Mutating a minibinder against a Pedobacter DUF4468 protein

The target is a DUF4468 domain-containing protein from Pedobacter, possibly just one domain of it: MKKILLLILIFPFILKGQELQKLQLNYDGFSSVLDSTKKYVIIDIPNKSKADLYKKSQVYFSKLYVNPKEVMTLIDGESITLNGIDKKAVKMKVLYLNPSWDVNYTSTYEFKDNKVRISFSVNRLSTYTGDIFREKMIGDFFNKKGIVRDEKSVKTLNEYVNSVIETYYKSMIKSDDENW

The starting design is a 71-residue helical minibinder: MLEEIFEEFRKVDPKDHEAVKEFLRKYYKKYGEPIVLYLLGNIKKGDYKLFEKYTFLFADVLEEEERKEEE

This is the structural model for those sequences.
Amino acid sequence: MKKILLLILIFPFILKGQELQKLQLNYDGFSSVLDSTKKYVIIDIPNKSKADLYKKSQVYFSKLYVNPKEVMTLIDGESITLNGIDKKAVKMKVLYLNPSWDVNYTSTYEFKDNKVRISFSVNRLSTYTGDIFREKMIGDFFNKKGIVRDEKSVKTLNEYVNSVIETYYKSMIKSDDENW
Amino acid sequence: MLEEIFEEFRKVDPKDHEAVKEFLRKYYKKYGEPIVLYLLGNIKKGDYKLFEKYTFLFADVLEEEERKEEE
């Protein structure tokens, strides 16, 4: 498993179904594993125009939410921005405990022919036990020098964000007959 | 010594979150994190919900103390 992740950086041109570009959490947010100066990844989706990707993405996101109009901000034909809360999306430890945390996020999907540019920000993380509420920001996982202080939580958030992107990608490469 | 700490702890009102945090902070500063974790573990055996609550409150204390040390 860990050796497979290292190989992803070596094989950028494996066939259709190639390994997706991944985001990685740093002290200032998510950036590309391949180029830390880029706060986004680019996902290649062949044989889809800008307009097709926008429409298909709009349909995809509309199915994910009870009230899509409250989550989605559209720039017609150009981009979709999501402001949502993913309830109990991740487990992160609090001392002995491993509670579920809600992820409050903003993500933006920008379209071009055969390409989607994706950014993802965690606005806050929250959890409850009884009447005790805990809140975390991404900066809480790093010290003042920007060095990771909670490696397991950072790994969990990386896996979460990249899973969101992978699930989106898989939906975009399905045939139109399968994306009802 | 530990018996006396436990008796003091039982007198703290669990609904008074600041009093609980002040108790935990006192013994964290005096004896360190392992002693406080031991106290919390003993509550676990008797009242798991209280253990969870106090564990969250102690996590708050630890983070507050870490921020002070970074200043």

The site includes a largely hydrophobic target loop (Val94, Leu95, Tyr96, Leu97, Pro99), a strand region with Thr129, Ile132, Arg134 and Lys136, and nearby Asp131, Asp140, Lys144 and Arg149. The binder meets it mainly through helix 4. Below, residues numbered up to 71 are the binder's and higher numbers are the target's. All structures and binding effects are computed, not measured.

1. Against the starting design, Phe56Leu/Leu57Ala/Arg67Val is predicted to be the weaker binder. Phe56 had nestled among target Val94, Leu97, Pro99, Ile132 and Arg134, with Leu57 on Ile132 and Arg67 paired with Asp140. The variant cannot be placed reliably, so lost packing is only a plausible explanation.

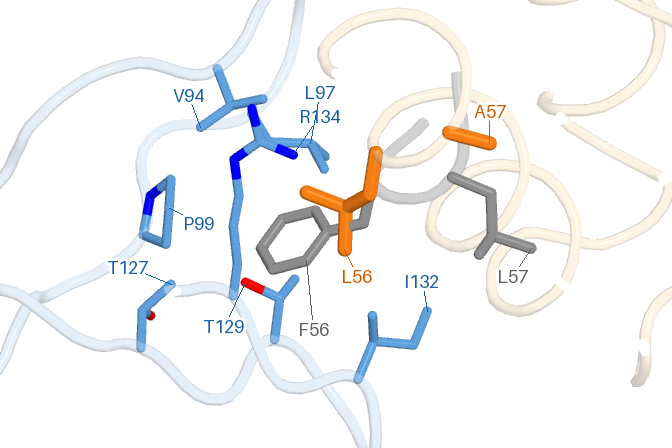
Phe56Leu/Leu57Ala near target Val94, Leu97, Ile132 and Arg134, with old side chains gray, new ones orange and target residues blue. The close-ups each come from a single predicted structure, whose polar contacts are dashed; the text goes by what most predictions agree on, which may be fewer bonds.

2. The mutation is Glu33Met, and the predicted outcome is essentially no change in binding. Glu33, in helix 3, only grazed target Leu95, and methionine finds no regular partner. The starting design remains the current lead.

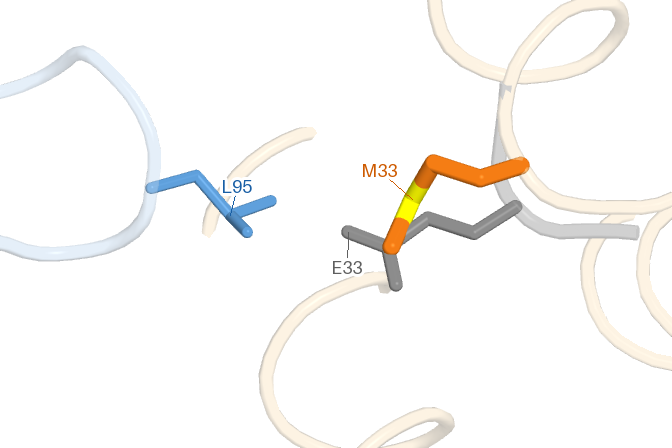
Glu33Met beside target Leu95.

3. Gly41Leu brings a predicted gain in affinity and becomes the current lead. Neither residue contacts the target consistently, although Glu33 gains a hydrogen bond to Tyr96 and His17 now rests against Asp131. Leucine favors a helix more than glycine does, so it may act by steadying helix 3.

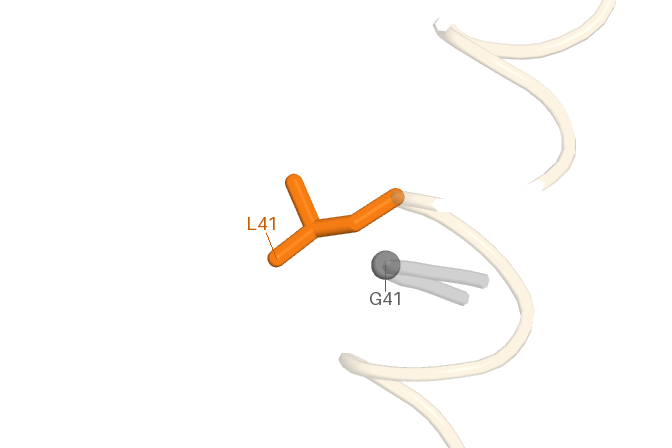
Gly41Leu, with no target residue near enough to draw.

4. Carrying Glu33Asn/Lys53Leu/Ala59Ser/Glu70Leu, the binder is predicted to be badly impaired. Leu53 still meets target Ile132 but cannot form lysine's salt bridge to Asp131, and Asn33 loses the Tyr96 hydrogen bond. Ser59 puts a hydroxyl against hydrophobic Leu95, while Leu70 gives up a marginal contact with Arg149. Any of these could contribute.

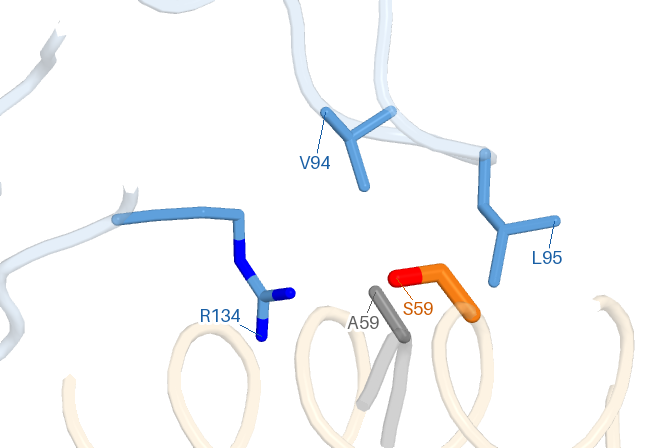
Ala59Ser with target Val94, Leu95 and Arg134.

5. Relative to the current lead, His17Ala/Thr55Leu/Phe58Trp/Glu63Tyr is probably a far weaker binder. It removes the histidine that hydrogen-bonded to target Asp131 and the carboxylate that bridged Arg134 and Lys136, and enlarges two side chains facing Leu95. No dependable binding mode emerges to show which matters most.

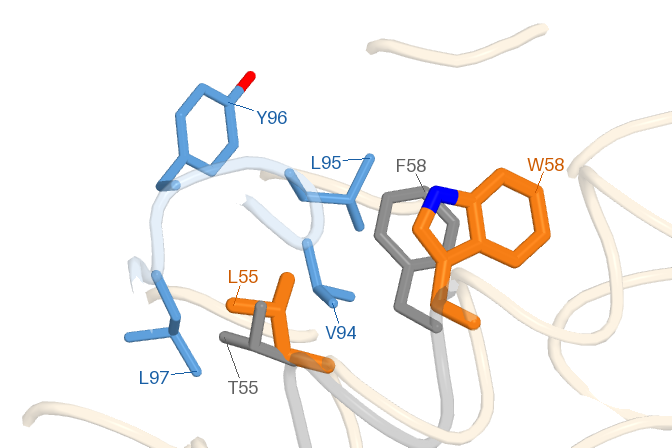
Thr55Leu/Phe58Trp beside target Val94, Leu95, Tyr96 and Leu97.

6. The mutations are Phe58Trp/Asp60Tyr/Glu66Gln, and binding is predicted to decline. Trp58 stays on target Leu95. Tyr60 lies against Arg134 and hydrogen-bonds to the Phe133 backbone, but the Arg134 salt bridge is gone, as is the one from position 66 to Arg149. The new contacts apparently do not make up for the losses.

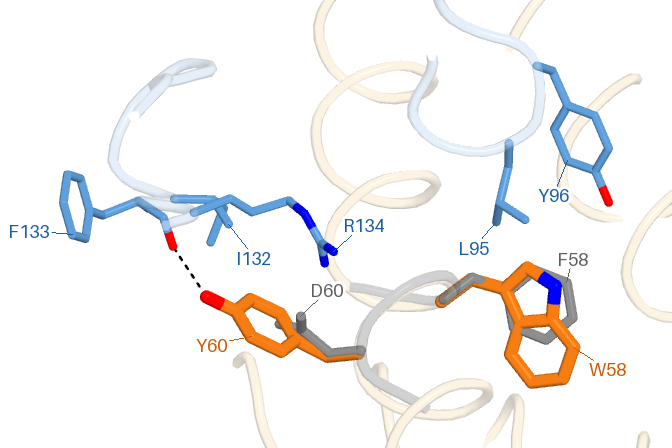
Asp60Tyr/Phe58Trp with target Leu95, Phe133 and Arg134.

7. Leu37Ile/Phe51Leu/Phe58Val/Glu70Gln shows a large computed loss in affinity. Ile37 loses target Tyr96, and position 51 shifts from Leu97 to Tyr96. The smaller Val58 still reaches Leu95, but Leu62 no longer does, and Gln70 only skims Asn143 and Arg149. Thinner coverage of the hydrophobic loop is a likely cause.

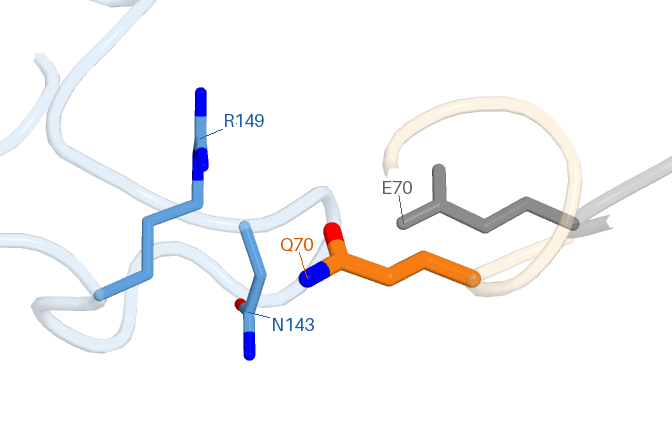
Glu70Gln near target Asn143 and Arg149.

8. With Leu40Glu/Asp60Arg/Glu63Asp, predicted binding is severely impaired. The complex is too uncertain for new contacts to be read. Arg60 puts a positive charge where aspartate paired with target Arg134, which should repel, and Glu40 introduces a charge near Tyr96. The effect of shortening Glu63, partner to Arg134 and Lys136, cannot be separated out.

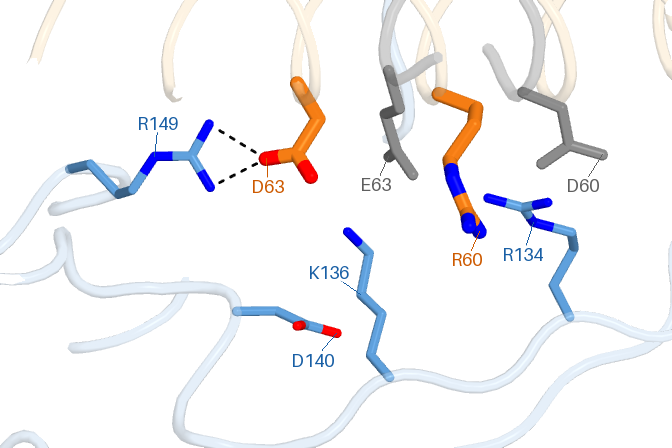
Glu63Asp/Asp60Arg with target Arg134, Lys136, Asp140 and Arg149.

9. Compared with the current lead, Glu33Leu/Leu40Met/Glu63Gln is probably a much weaker binder. Met40 brushes target Tyr96 much as leucine did, and Leu33 loses the hydrogen bond to that ring's residue. Gln63 keeps glutamate's shape without its charge and loses both Arg134 and Lys136, which suggests that this basic pair wants an acid.

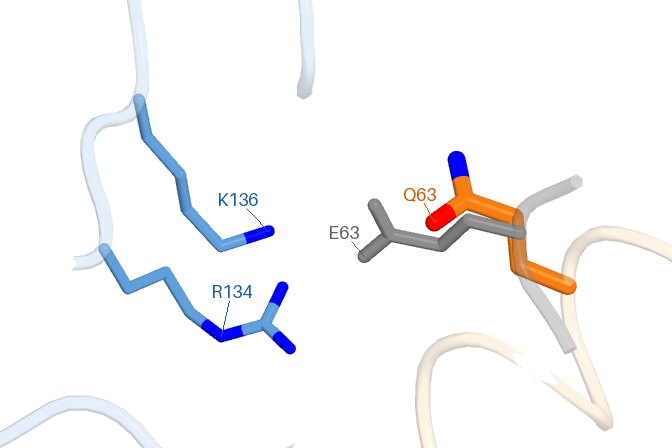
Glu63Gln with target Arg134 and Lys136.

10. The mutation is Gly46Ile, and the predicted outcome is an improvement, making this the current lead. Position 46 has no lasting target contact before or after. However, Leu40 and Leu41 now settle against Tyr96 and Leu37 gains a backbone hydrogen bond to it, while Glu33's bond and some contacts at Tyr128 and Thr129 disappear. Replacing this glycine may reseat helix 3 on the loop.

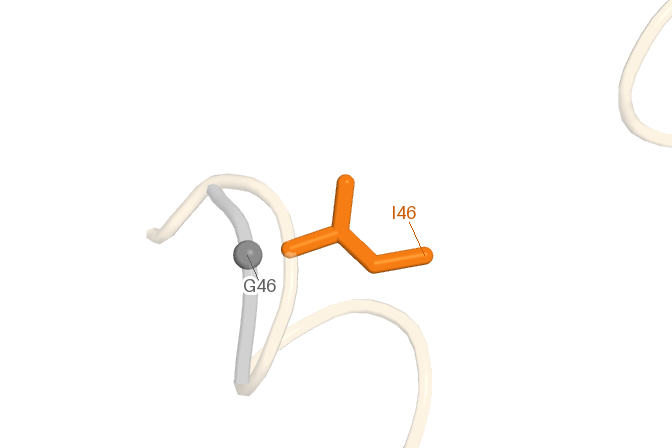
Gly46Ile, with the old binder laid onto the new pose and no target residue close enough to draw.

11. Phe58His/Ala59Gln/Glu63Asp/Glu70Met gives a large predicted loss in affinity. His58 and Gln59 still contact target Leu95, but bring polar groups to a greasy surface. Asp63 fails to hold Arg134 and Lys136 here, and Met70 trades the Arg149 salt bridge for a glancing contact with Lys144. Leu41 and Phe51 also leave Tyr96, so the damage appears widespread.

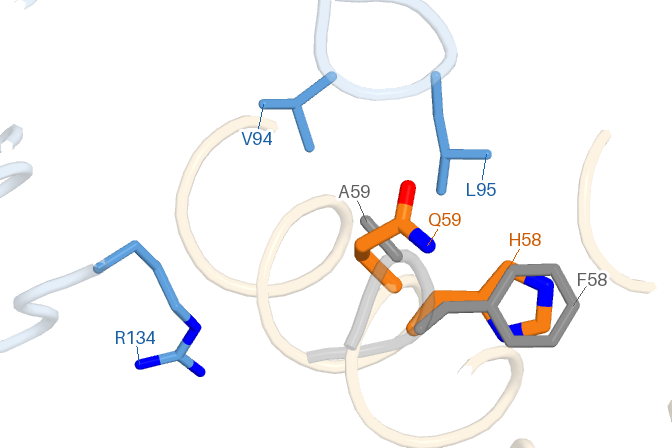
Ala59Gln/Phe58His with target Val94, Leu95 and Arg134.

12. Carrying Leu41Ile/Leu57Phe/Phe58Leu/Ala59Glu, the binder is expected to be impaired. Ile41 and Leu58 retain target Tyr96 and Leu95 respectively, and Glu59 leaves Leu95 for Val94 and salt bridges to Arg134 and Lys136. But Phe57 hardly reaches Ile132, and His17 loses its Ile132 contact and Asp131 hydrogen bond. Extra ion pairs evidently do not guarantee a better interface.

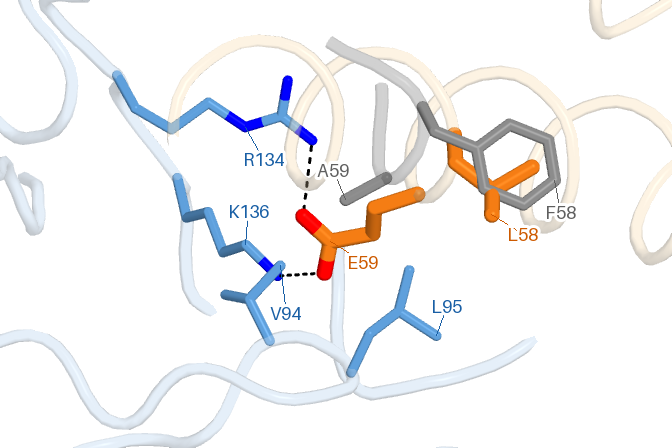
Ala59Glu/Phe58Leu with target Val94, Leu95, Arg134 and Lys136.

13. Against the current lead, Phe56Met/Glu63Asp/Arg67Lys is probably the stronger binder, and it is carried forward. Flexible Met56 occupies phenylalanine's pocket, keeping every target neighbor except Thr127. Asp63 preserves the bridges to Arg134 and Lys136, unlike in round 11, while Lys67 lets go of Asp140. The contacts do not explain the gain, and no single mutation can be credited.

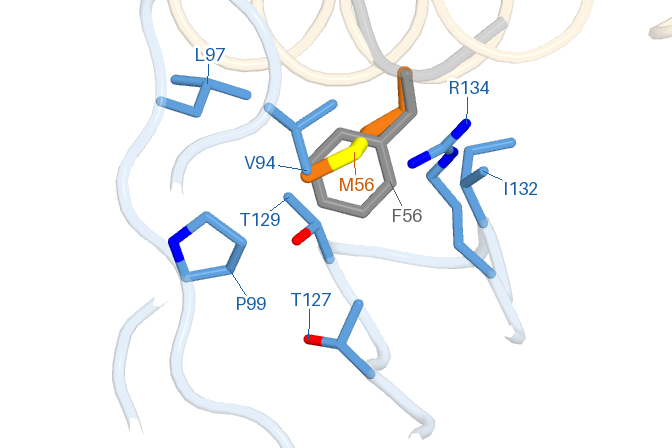
Phe56Met among target Val94, Leu97, Pro99, Ile132 and Arg134.

14. The mutations are Met1Gly/Val36Ile/Glu52Met/Glu66Tyr, and binding is predicted to improve, so this becomes the current lead. Positions 1 and 36 stay off the interface. Met52 loses target Thr129 but offers Leu97 a nonpolar partner. Tyr66 replaces the Arg149 salt bridge with packing and a hydrogen bond, and Glu70 gains a bond to the Lys144 backbone. Together these may outweigh the hydrogen bonds lost by His17 and Leu37.

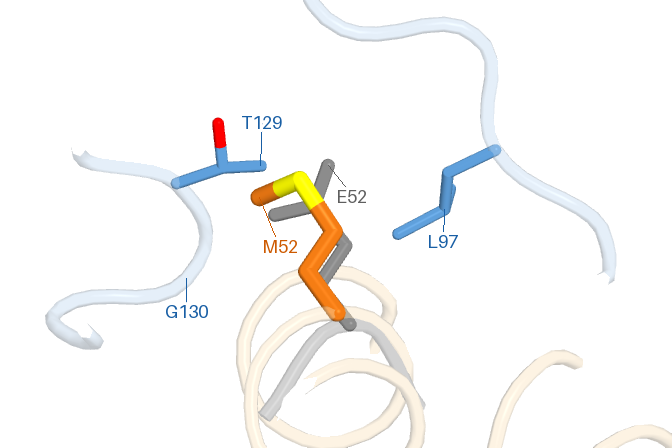
Glu52Met with target Leu97, Thr129 and Gly130.

15. Glu33Asp leaves predicted affinity about the same, and the current lead stands. The shorter acid loses only a fleeting contact with target Leu95. As in round 2, this position seems to contribute little.

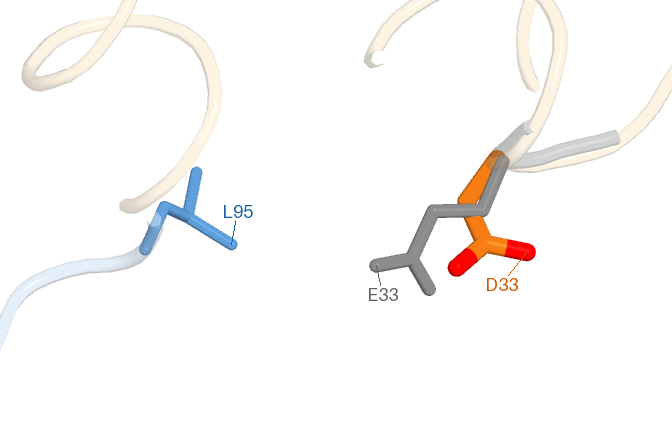
Glu33Asp beside target Leu95.

16. With Lys53Glu, the binder is predicted to be impaired. Lysine lay against target Ile132. Glutamate keeps that contact, adds Gly130 and hydrogen-bonds to the Asp131 backbone, but brings its charge close to the Asp131 carboxylate. Repulsion is the likely cost, even though Lys49 now pairs with that aspartate.

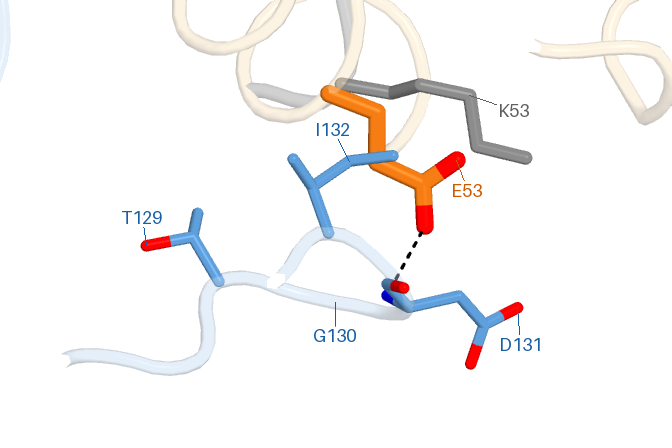
Lys53Glu with target Gly130, Asp131 and Ile132.

17. Versus the current lead, Glu33Ser/Leu37Gln/Asp60Asn/Asp63Glu is probably the weaker binder. Ser33 has no regular partner, and Gln37 adds a hydrogen bond to target Tyr96, which Leu40 now leaves. Asn60 reduces the Arg134 salt bridge to a hydrogen bond and packing, while Glu63 swings from Arg134 and Lys136 to Arg149, close to acidic Asp140. Lys53 and Lys67 regain salt bridges, but these apparently do not compensate.

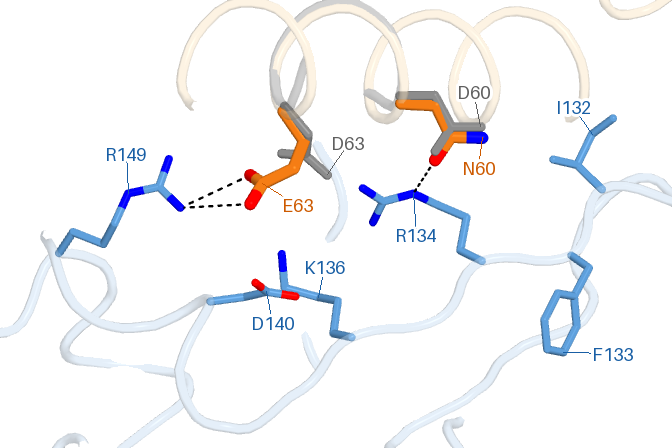
Asp63Glu/Asp60Asn with target Arg134, Lys136, Asp140 and Arg149.

The best design comes from round 14. It has a confidently modelled interface and is predicted to bind far better than the start, carrying Met1Gly/Val36Ile/Gly41Leu/Gly46Ile/Glu52Met/Phe56Met/Glu63Asp/Glu66Tyr/Arg67Lys.

Its sequence is: GLEEIFEEFRKVDPKDHEAVKEFLRKYYKKYGEPIILYLLLNIKKIDYKLFMKYTMLFADVLDEEYKKEEE

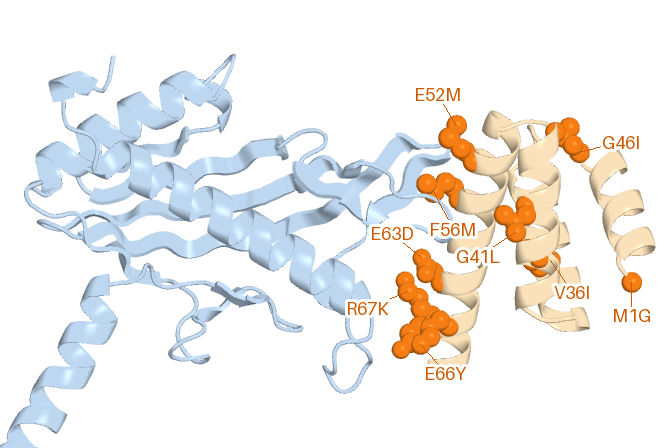
The final complex, target pale blue and binder pale orange, with side chains that differ from the start as orange spheres.

The predictions favor broad, mostly nonpolar coverage of the target's hydrophobic loop. Binder Leu37, Leu40, Leu41 and Phe51 surround Tyr96, while Met52, Thr55, Phe58 and Leu62 cover Leu97 and Leu95. Position 56 takes a large hydrophobic side chain, methionine or phenylalanine, between the loop and Ile132, which is also covered by His17, Lys53 and Leu57. Replacing the helix 3 glycines at 41 and 46 with leucine and isoleucine helps, apparently indirectly.

Beside this patch, the predictions favor acids at 60 and 63 facing target Arg134 and Lys136. Tyrosine at 66 is compatible with Arg149, and Glu70 reaches the Lys144 backbone. Position 33 tolerates methionine or aspartate, and the salt bridge from 67 to Asp140 appears dispensable.

The clearest thing to avoid is an acid at 53, next to target Asp131. Variants that remove the negative charge at 60, 63 or 70, or replace Phe58 or Ala59, are also all predicted to bind less well, although each of those changes came with other mutations.